# Mutating a minibinder against an SGNH/GDSL hydrolase

The surface that this binder covers is made of an exposed β-strand and the loops and short helical stretches around it, with charged, polar and nonpolar side chains close together. It belongs to the target, an SGNH/GDSL hydrolase family protein from Actinomycetes.

Target sequence: MSTVWLFTGDSVTQGALHTFGWRDYTQLFAERVRFELDRPSDAVINTGVSGQRVSQLDVEGAVLRHRPDVVVLMFGLNDCAAGPAGLPAFTRDYAAVISRVRRAGAKVVLQTPNRAPASGWPDLPAYAEAVRTLDADVLVDHHAAWDGGEHWMGSGCHPNEYGHRALARNLLRALDLWEPVGVSGSLFIP

The binder has 66 residues and faces the target with a helix and two strands.

Starting binder sequence: MDKLGGMTKEQQKELLAIAYEISDKAWEWAEENDLDIIVEVNSRVYEKDGKERFGVEIEIFERDKR

Computed backbone of the complex, before any changes:
Amino acid sequence: MSTVWLFTGDSVTQGALHTFGWRDYTQLFAERVRFELDRPSDAVINTGVSGQRVSQLDVEGAVLRHRPDVVVLMFGLNDCAAGPAGLPAFTRDYAAVISRVRRAGAKVVLQTPNRAPASGWPDLPAYAEAVRTLDADVLVDHHAAWDGGEHWMGSGCHPNEYGHRALARNLLRALDLWEPVGVSGSLFIP
Amino acid sequence: MDKLGGMTKEQQKELLAIAYEISDKAWEWAEENDLDIIVEVNSRVYEKDGKERFGVEIEIFERDKR
Repeated sequence: MSTVWLFTGDSVTQGALHTFGWRDYTQLFAERVRFELDRPSDAVINTGVSGQRVSQLDVEGAVLRHRPDVVVLMFGLNDCAAGPAGLPAFTRDYAAVISRVRRAGAKVVLQTPNRAPASGWPDLPAYAEAVRTLDADVLVDHHAAWDGGEHWMGSGCHPNEYGHRALARNLLRALDLWEPVGVSGSLFIP
Repeated sequence: MDKLGGMTKEQQKELLAIAYEISDKAWEWAEENDLDIIVEVNSRVYEKDGKERFGVEIEIFERDKR
């Protein structure tokens, strides 16, 4: 039985704004599971949309229609523009998405957002903390594991190619799918 | 509203919805023919002429019966 992996979220998941020909983290994930782990029938679906907040996700159209076995979510980068006052709605809306996906029979992998410059995203740490409070099958804490800092960032809140490699590594490690000698595990991350 | 190339967020979602309909039709075809398939729909960003542009990839192939 093949696994359907569905990724959704915002511009980081879509791969916008600093992957100009470089693989985004969902593509690195796909190479790992389909090629390196010899699971060529696994599907990796990406419905991320730039600028998207969790309340804007079309759960039926962008997620459930695809009959996913595993749904991988990353939101918070755009949501945090609502500041501290937006936290209750963000937390409630995200919890509702997770619940709908799990009731449909899919496993939920929840990712905190990567770090971003405080000058533009001062409330992002609080939104990352809100994500950590949500009830998911797996939590991938990119925010805490952002050791490369600005070396992993393109512009604004968008990781560059090195940041996308770090996202893939953090995700694969959390799923116990990572190896240091595979293509996905041997890519340079400064 | 943010744009990617000439497309707004809403236009990107509309084009994705068309791809989702194609996915539905492919699944219906597979059921009618007693076949197993995989349909992958991907929201992508690619570069053309120095600009990032939105793209949708659809890949349909026979499922391995493992």

All structures and binding effects described here come from computation, and none has been measured. Each mutant is made from the best design so far, called the parent, and is compared with it.

## Ala17 to Asn

Ala17, in the binder's helix, has no lasting contact with the target. What happens when it becomes asparagine?

Predicted affinity is higher, and this mutant becomes the parent. Asn17 hydrogen-bonds to the target's Arg65, so the gain probably comes from an amide reaching a polar partner that a methyl group cannot engage.

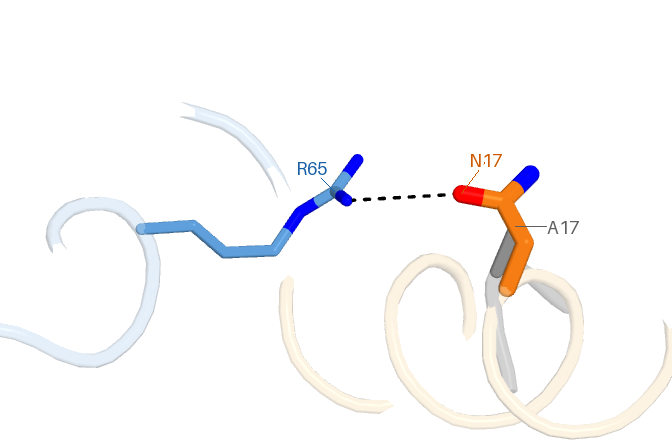
Ala17 to Asn beside target Arg65, with the old side chain gray, the new one orange and the target's residues blue. Each close-up shows one of several predicted models, with close polar atoms joined by dashes; the discussion ignores those that don't recur across predictions.

## Phe61 to Arg

On the binder's second strand, Phe61 only grazes the target's Arg34. How does an arginine fare there?

The mutant is a better predicted binder, and Arg61 is carried forward. It hydrogen-bonds to the backbone of target Pro40 and Asp42. These bonds seem to outweigh both the nearby positive charge of Arg34 and the loss of packing between binder Val41 and target His66.

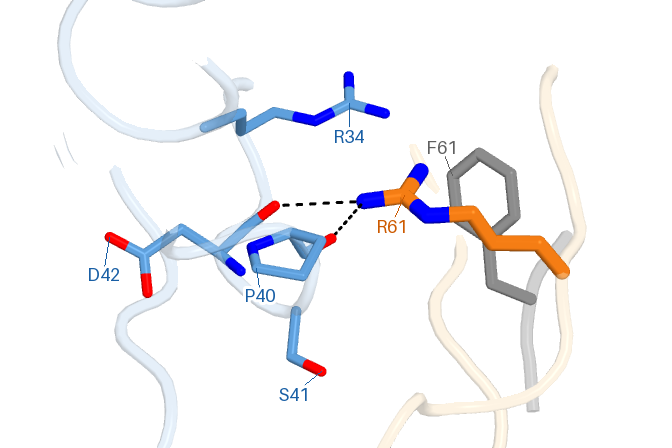
Phe61 to Arg, with target Arg34, Pro40, Ser41 and Asp42.

## Leu4 to Tyr

Leu4, in the binder's opening loop, brushes target Gln14 and Ala16. What does tyrosine do in its place?

Predicted affinity is far lower, so Leu4 stays. Tyr4 rests against target Ala16, Leu17 and Ser50 and hydrogen-bonds to Ser50, but binder Lys9 and Lys13 lose their hydrogen bonds to the target. Accommodating the ring may pull the helix away from its partners.

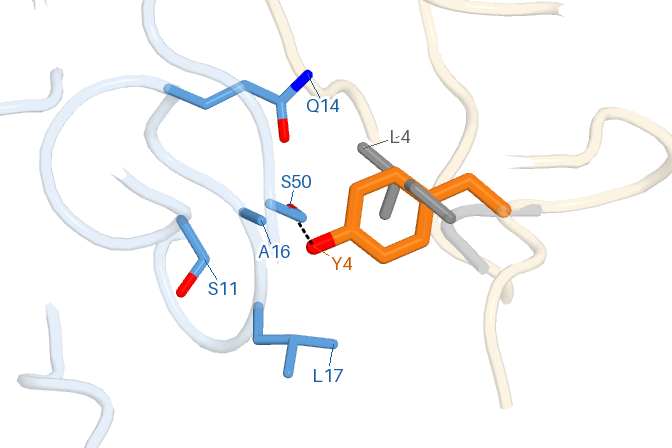
Leu4 to Tyr, with target Gln14, Ala16, Leu17 and Ser50.

## Ile38 to Thr

Ile38, on the binder's first strand, lies against target Ser41 and Ala43. Does a smaller, polar threonine make a difference?

Predicted affinity is about the same, and the parent is kept. Thr38 still touches Ala43 and now hydrogen-bonds to the backbone of Ser41, plausibly an even trade for the packing it gives up.

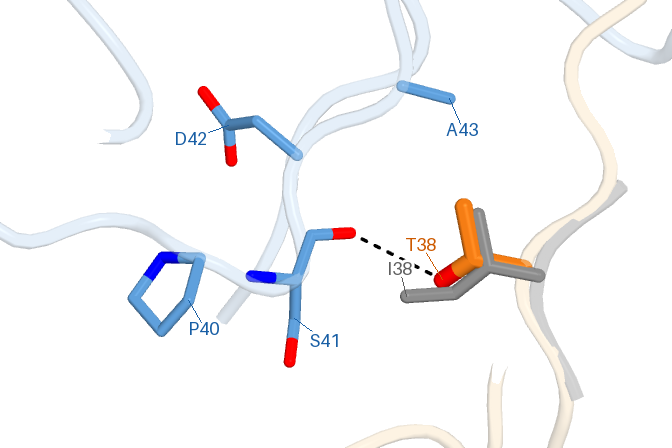
Ile38 to Thr, beside target Pro40 through Ala43.

## Val41 to Tyr

The backbone of binder Val41, in the first strand, hydrogen-bonds to that of target Asn46. What follows if its side chain becomes tyrosine?

This is a much poorer predicted binder, and it is set aside. The mutant cannot be placed reliably on the target, so its contacts are unknown. A large ring may not fit where the two backbones come so close.

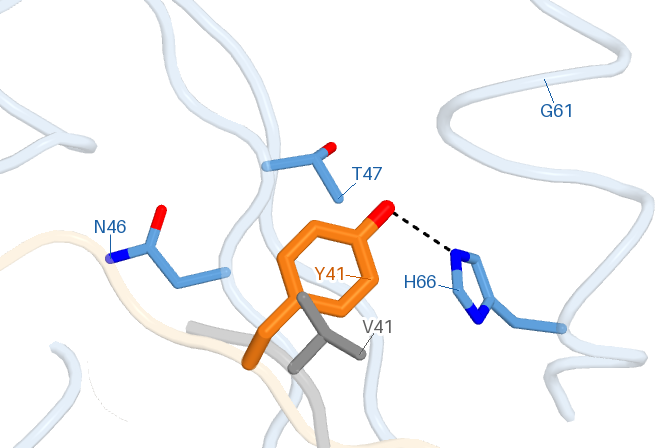
Val41 to Tyr, with target Asn46, Thr47, Gly61 and His66.

## Arg44 to Asn

Further along that strand, binder Arg44 forms a salt bridge with target Asp24 and leans on target Gln27. How does asparagine compare?

Its predicted affinity is far lower, and the parent keeps Arg44. No dependable model of the complex emerges. Losing the salt bridge is a tempting explanation, but this mutant cannot separate that loss from effects of asparagine itself, such as its weak preference for strands.

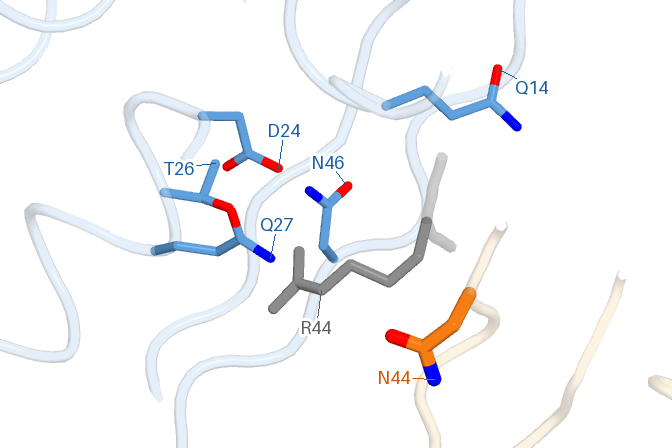
Arg44 to Asn, with target Gln14, Asp24, Thr26, Gln27 and Asn46.

## Lys13 to Arg

Lys13, in the binder's helix, lies against target Val49 and hydrogen-bonds to target Gln52 and the Gln56 backbone. What comes of exchanging it for arginine?

The exchange gives a much poorer predicted binder and is dropped. Arg13 keeps the Val49 and Gln52 contacts but lacks the bond to Gln56, while binder Phe54 gains contact with target Gln14. The broader guanidinium group may suit this site less well, though the modest contact changes hardly explain so large a fall.

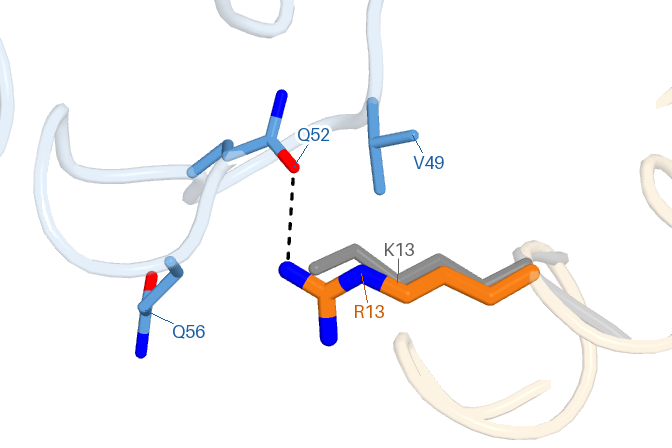
Lys13 to Arg, with target Val49, Gln52 and Gln56.

## Leu16 to Val and Arg63 to Met

Binder Leu16, in the helix, lightly touches target Thr47 and Val49, and binder Arg63, in the closing loop, hydrogen-bonds to target Ser2. What if they become valine and methionine, respectively?

Predicted affinity is much lower, and neither mutation is kept. The mutant's position on the target is uncertain. Valine is less at home in helices than leucine, and methionine cannot replace arginine's hydrogen bond, so either or both could be responsible.

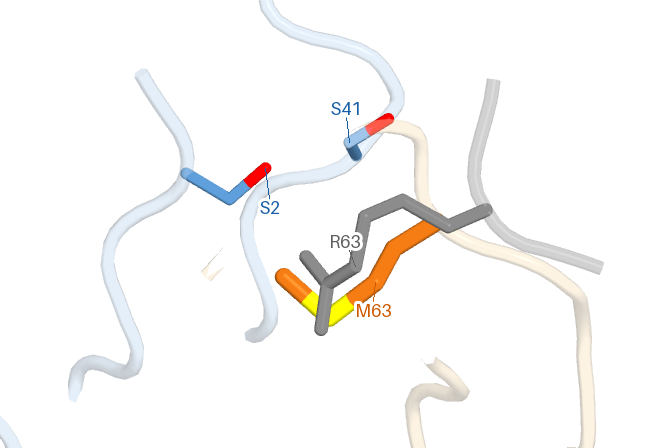
Arg63 to Met, with target Ser2 and Ser41.

## Lys9 to Met and Glu47 to Met

In the binder's helix, Lys9 touches target Val49 and hydrogen-bonds to target Gln56, while Glu47 on its first strand rests on target Phe20. How does methionine at both positions fare?

Together they make a better predicted binder, which becomes the parent. Met9 lies across target Val49, Gly51, Gln52 and Gln56, Met47 stays on Phe20, and binder Glu52 gains a hydrogen bond to the backbone of target Thr19. Flexible nonpolar chains probably suit the exposed valine and phenylalanine, but neither mutation can be credited alone.

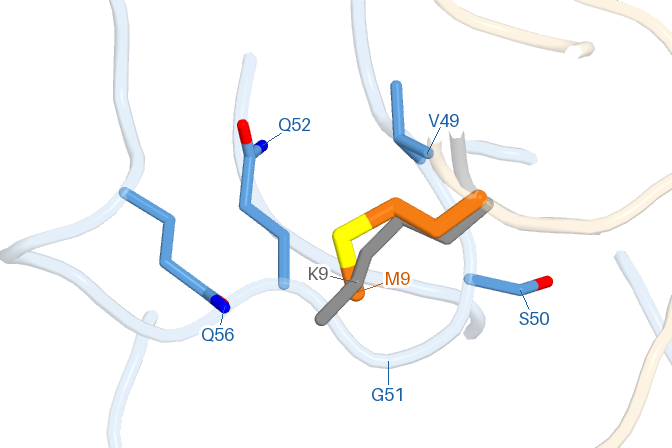
Lys9 to Met, with target Val49, Gly51, Gln52 and Gln56.

## Asp64 to Ser

Asp64, in the binder's closing loop, hydrogen-bonds through its backbone to target Ser41. What is the effect of serine here?

Predicted affinity hardly moves, and Asp64 remains. Ser64 only skims target Pro40 and Ser41, which suggests that the original bond contributes little.

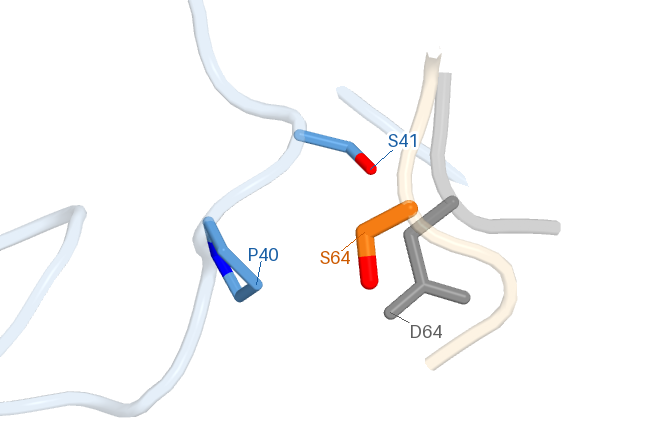
Asp64 to Ser, with target Pro40 and Ser41.

## Glu40 to Tyr

Glu40, on the binder's first strand, forms a salt bridge with target Arg34, touches target Ala43 and Val44, and hydrogen-bonds to the Val44 backbone. What happens with tyrosine instead?

The mutant is a far poorer predicted binder and is discarded. Tyr40 touches Arg34 and Ala43 and hydrogen-bonds to Arg34 and the target's Asp42 backbone. However, the salt bridge is gone, and neither this residue nor binder Asn42 still bonds to Val44. A neutral ring apparently cannot stand in for the carboxylate.

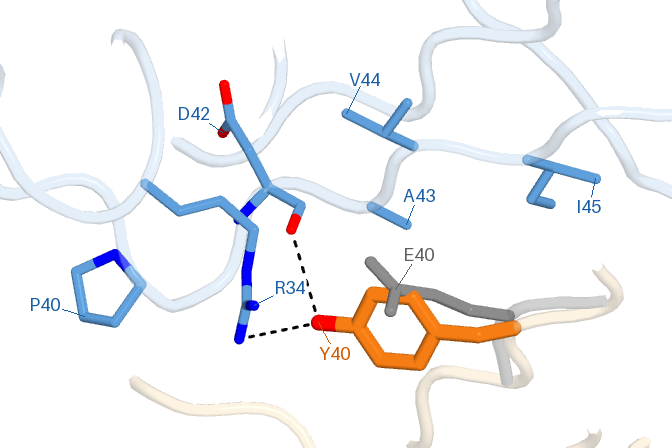
Glu40 to Tyr, with target Arg34, Asp42, Ala43 and Val44.

## Gln11 to Lys

Gln11, in the binder's helix, makes no persistent contact with the target. Does a lysine there matter?

Predicted affinity is essentially unchanged, so the parent stands. Lys11 finds no steady partner either, which probably explains why the added charge has so little effect.

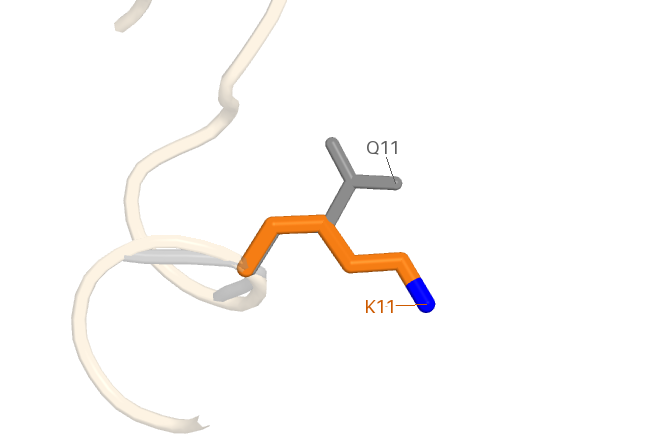
Gln11 to Lys, with no target residue near enough to be drawn.

## Asp64 to Leu

The parent's Asp64 still makes its backbone hydrogen bond to target Ser41. How does nonpolar leucine do in this loop?

It gives a comparable predicted binder and is not adopted. Leu64 makes only glancing contact with Ser41. With aspartate, serine and leucine faring alike, this position appears peripheral.

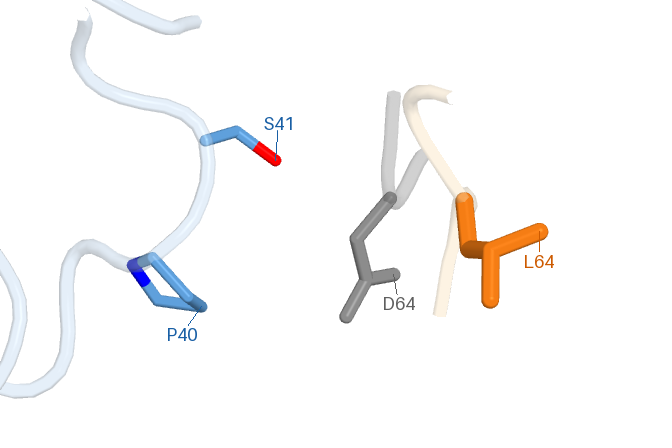
Asp64 to Leu, with target Pro40 and Ser41.

## Met1 to Val

At the binder's N-terminus, Met1 loosely touches target Ser11, Ser50, Gly51, Asn78 and His158. What does valine change?

Predicted affinity stays level, and Met1 is retained. Val1 forms a backbone-to-backbone hydrogen bond with Gly51, but the cost of ordering a mobile chain end may cancel its benefit.

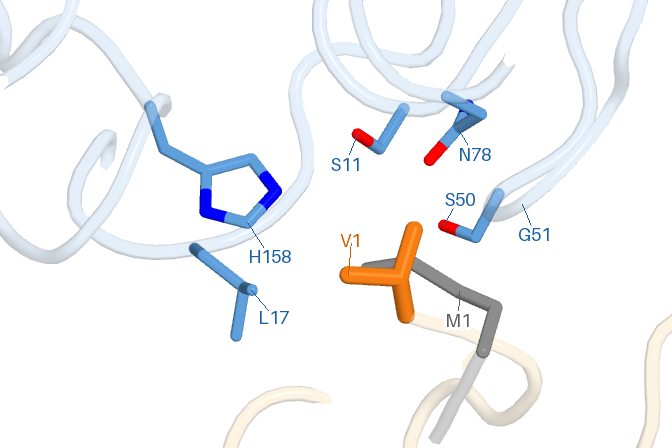
Met1 to Val, with target Ser11, Ser50, Gly51, Asn78 and His158.

## Glu40 to Trp

Binder Glu40 pairs with target Arg34 and contacts target Ala43 and Val44. How does tryptophan fare at this strand position?

Predicted affinity is far lower, and Glu40 stays. Trp40 lies against Arg34 and Ala43 without hydrogen-bonding to the target. Binder Glu59 loses its own salt bridge to Arg34, and binder Asn42 and Glu52 lose bonds to the target's backbone. As with tyrosine, lost charge and added bulk are both likely causes.

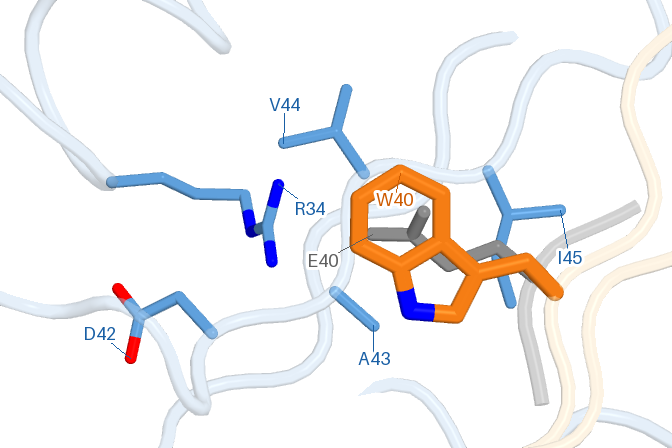
Glu40 to Trp, with target Arg34 and Asp42 through Ile45.

## Gln12 to Tyr and Arg61 to Trp

Gln12, in the binder's helix, hydrogen-bonds to target Gln14 and touches target Val49, while binder Arg61 bonds to the backbone of target Pro40 and Asp42. What results from tyrosine at the first position and tryptophan at the second?

The double mutant is a poorer predicted binder and is not carried forward. Tyr12 preserves the glutamine's contacts, whereas Trp61 has no lasting hold on the target, and binder Leu4 and Met9 lose some packing. The missing Arg61 bonds are a plausible cause, consistent with arginine's advantage over phenylalanine, but Tyr12 may contribute too.

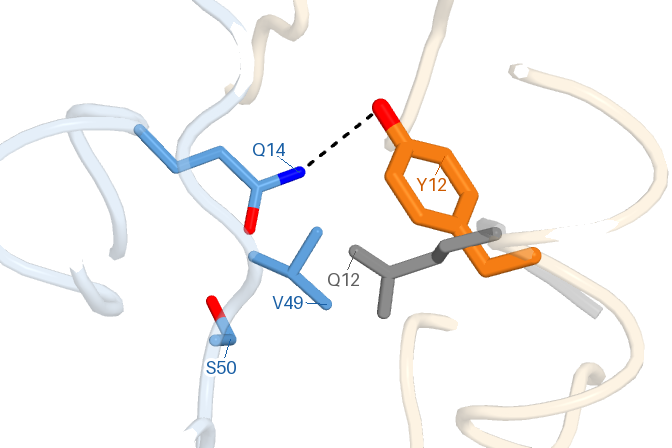
Gln12 to Tyr, with target Gln14, Val49 and Ser50.

## Arg44 to His

Binder Arg44 has its salt bridge to target Asp24 and its contact with target Gln27. What happens when histidine takes its place on the strand?

Predicted affinity is about the same, and the parent is unchanged. His44 merely grazes target Gln14, and binder Leu4, Met47 and Glu52 also give up contacts. The salt bridge therefore seems dispensable, and the contacts do not explain why histidine is tolerated when asparagine is not.

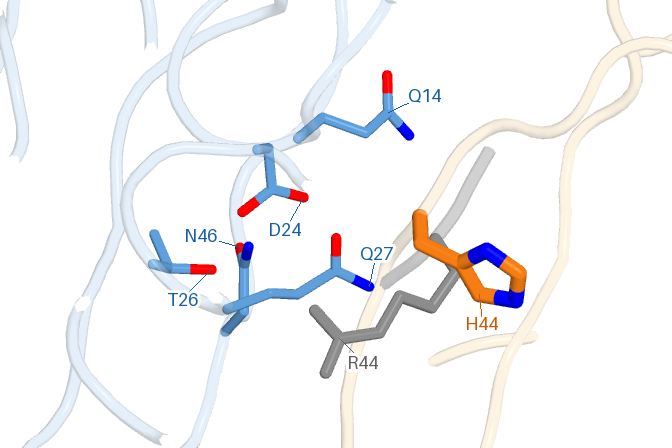
Arg44 to His, with target Gln14, Asp24, Thr26, Gln27 and Asn46.

## Lys9 to Met, Ala17 to Asn, Glu47 to Met and Phe61 to Arg

The best design overall carries these four mutations. It is a far better predicted binder than the starting design, and its interface is modelled with confidence.

Final binder sequence: MDKLGGMTMEQQKELLNIAYEISDKAWEWAEENDLDIIVEVNSRVYMKDGKERFGVEIEIRERDKR

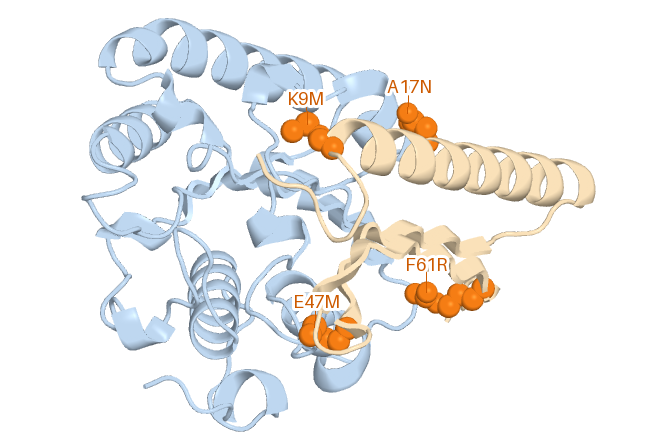
The whole final complex, with the target pale blue, the binder pale orange and the side chains that differ from the start as orange spheres.

## What this target wants from a binder

The predictions favor a binder strand paired with the target's, with binder Val41 and Ser43 bonding backbone to backbone with target Asn46. Along this strand they favor a compact side chain at position 41 and glutamate at 40, facing target Arg34. On the helix, binder Tyr20 and Asp24 meet target Arg65, though neither is varied here, and lysine is strongly preferred to arginine at 13.

Around this core, the predictions favor binder Arg61 for reaching the target's backbone, and methionines at 9 and 47, tested only together, over target Val49 and Phe20. Asparagine is preferred to alanine at binder position 17, although its bond to Arg65 is not a steady feature of the final model. Binder positions 1, 11, 38 and 64 accept the substitutions tried, and 44 takes arginine or histidine.

The predictions argue against aromatic rings at binder position 40, tyrosine at 4 or 41, asparagine at 44, and the pairings of Val16 with Met63 and Tyr12 with Trp61. They also warn against judging a bulky side chain by its new contacts alone, since these can come at the expense of hydrogen bonds elsewhere in the interface.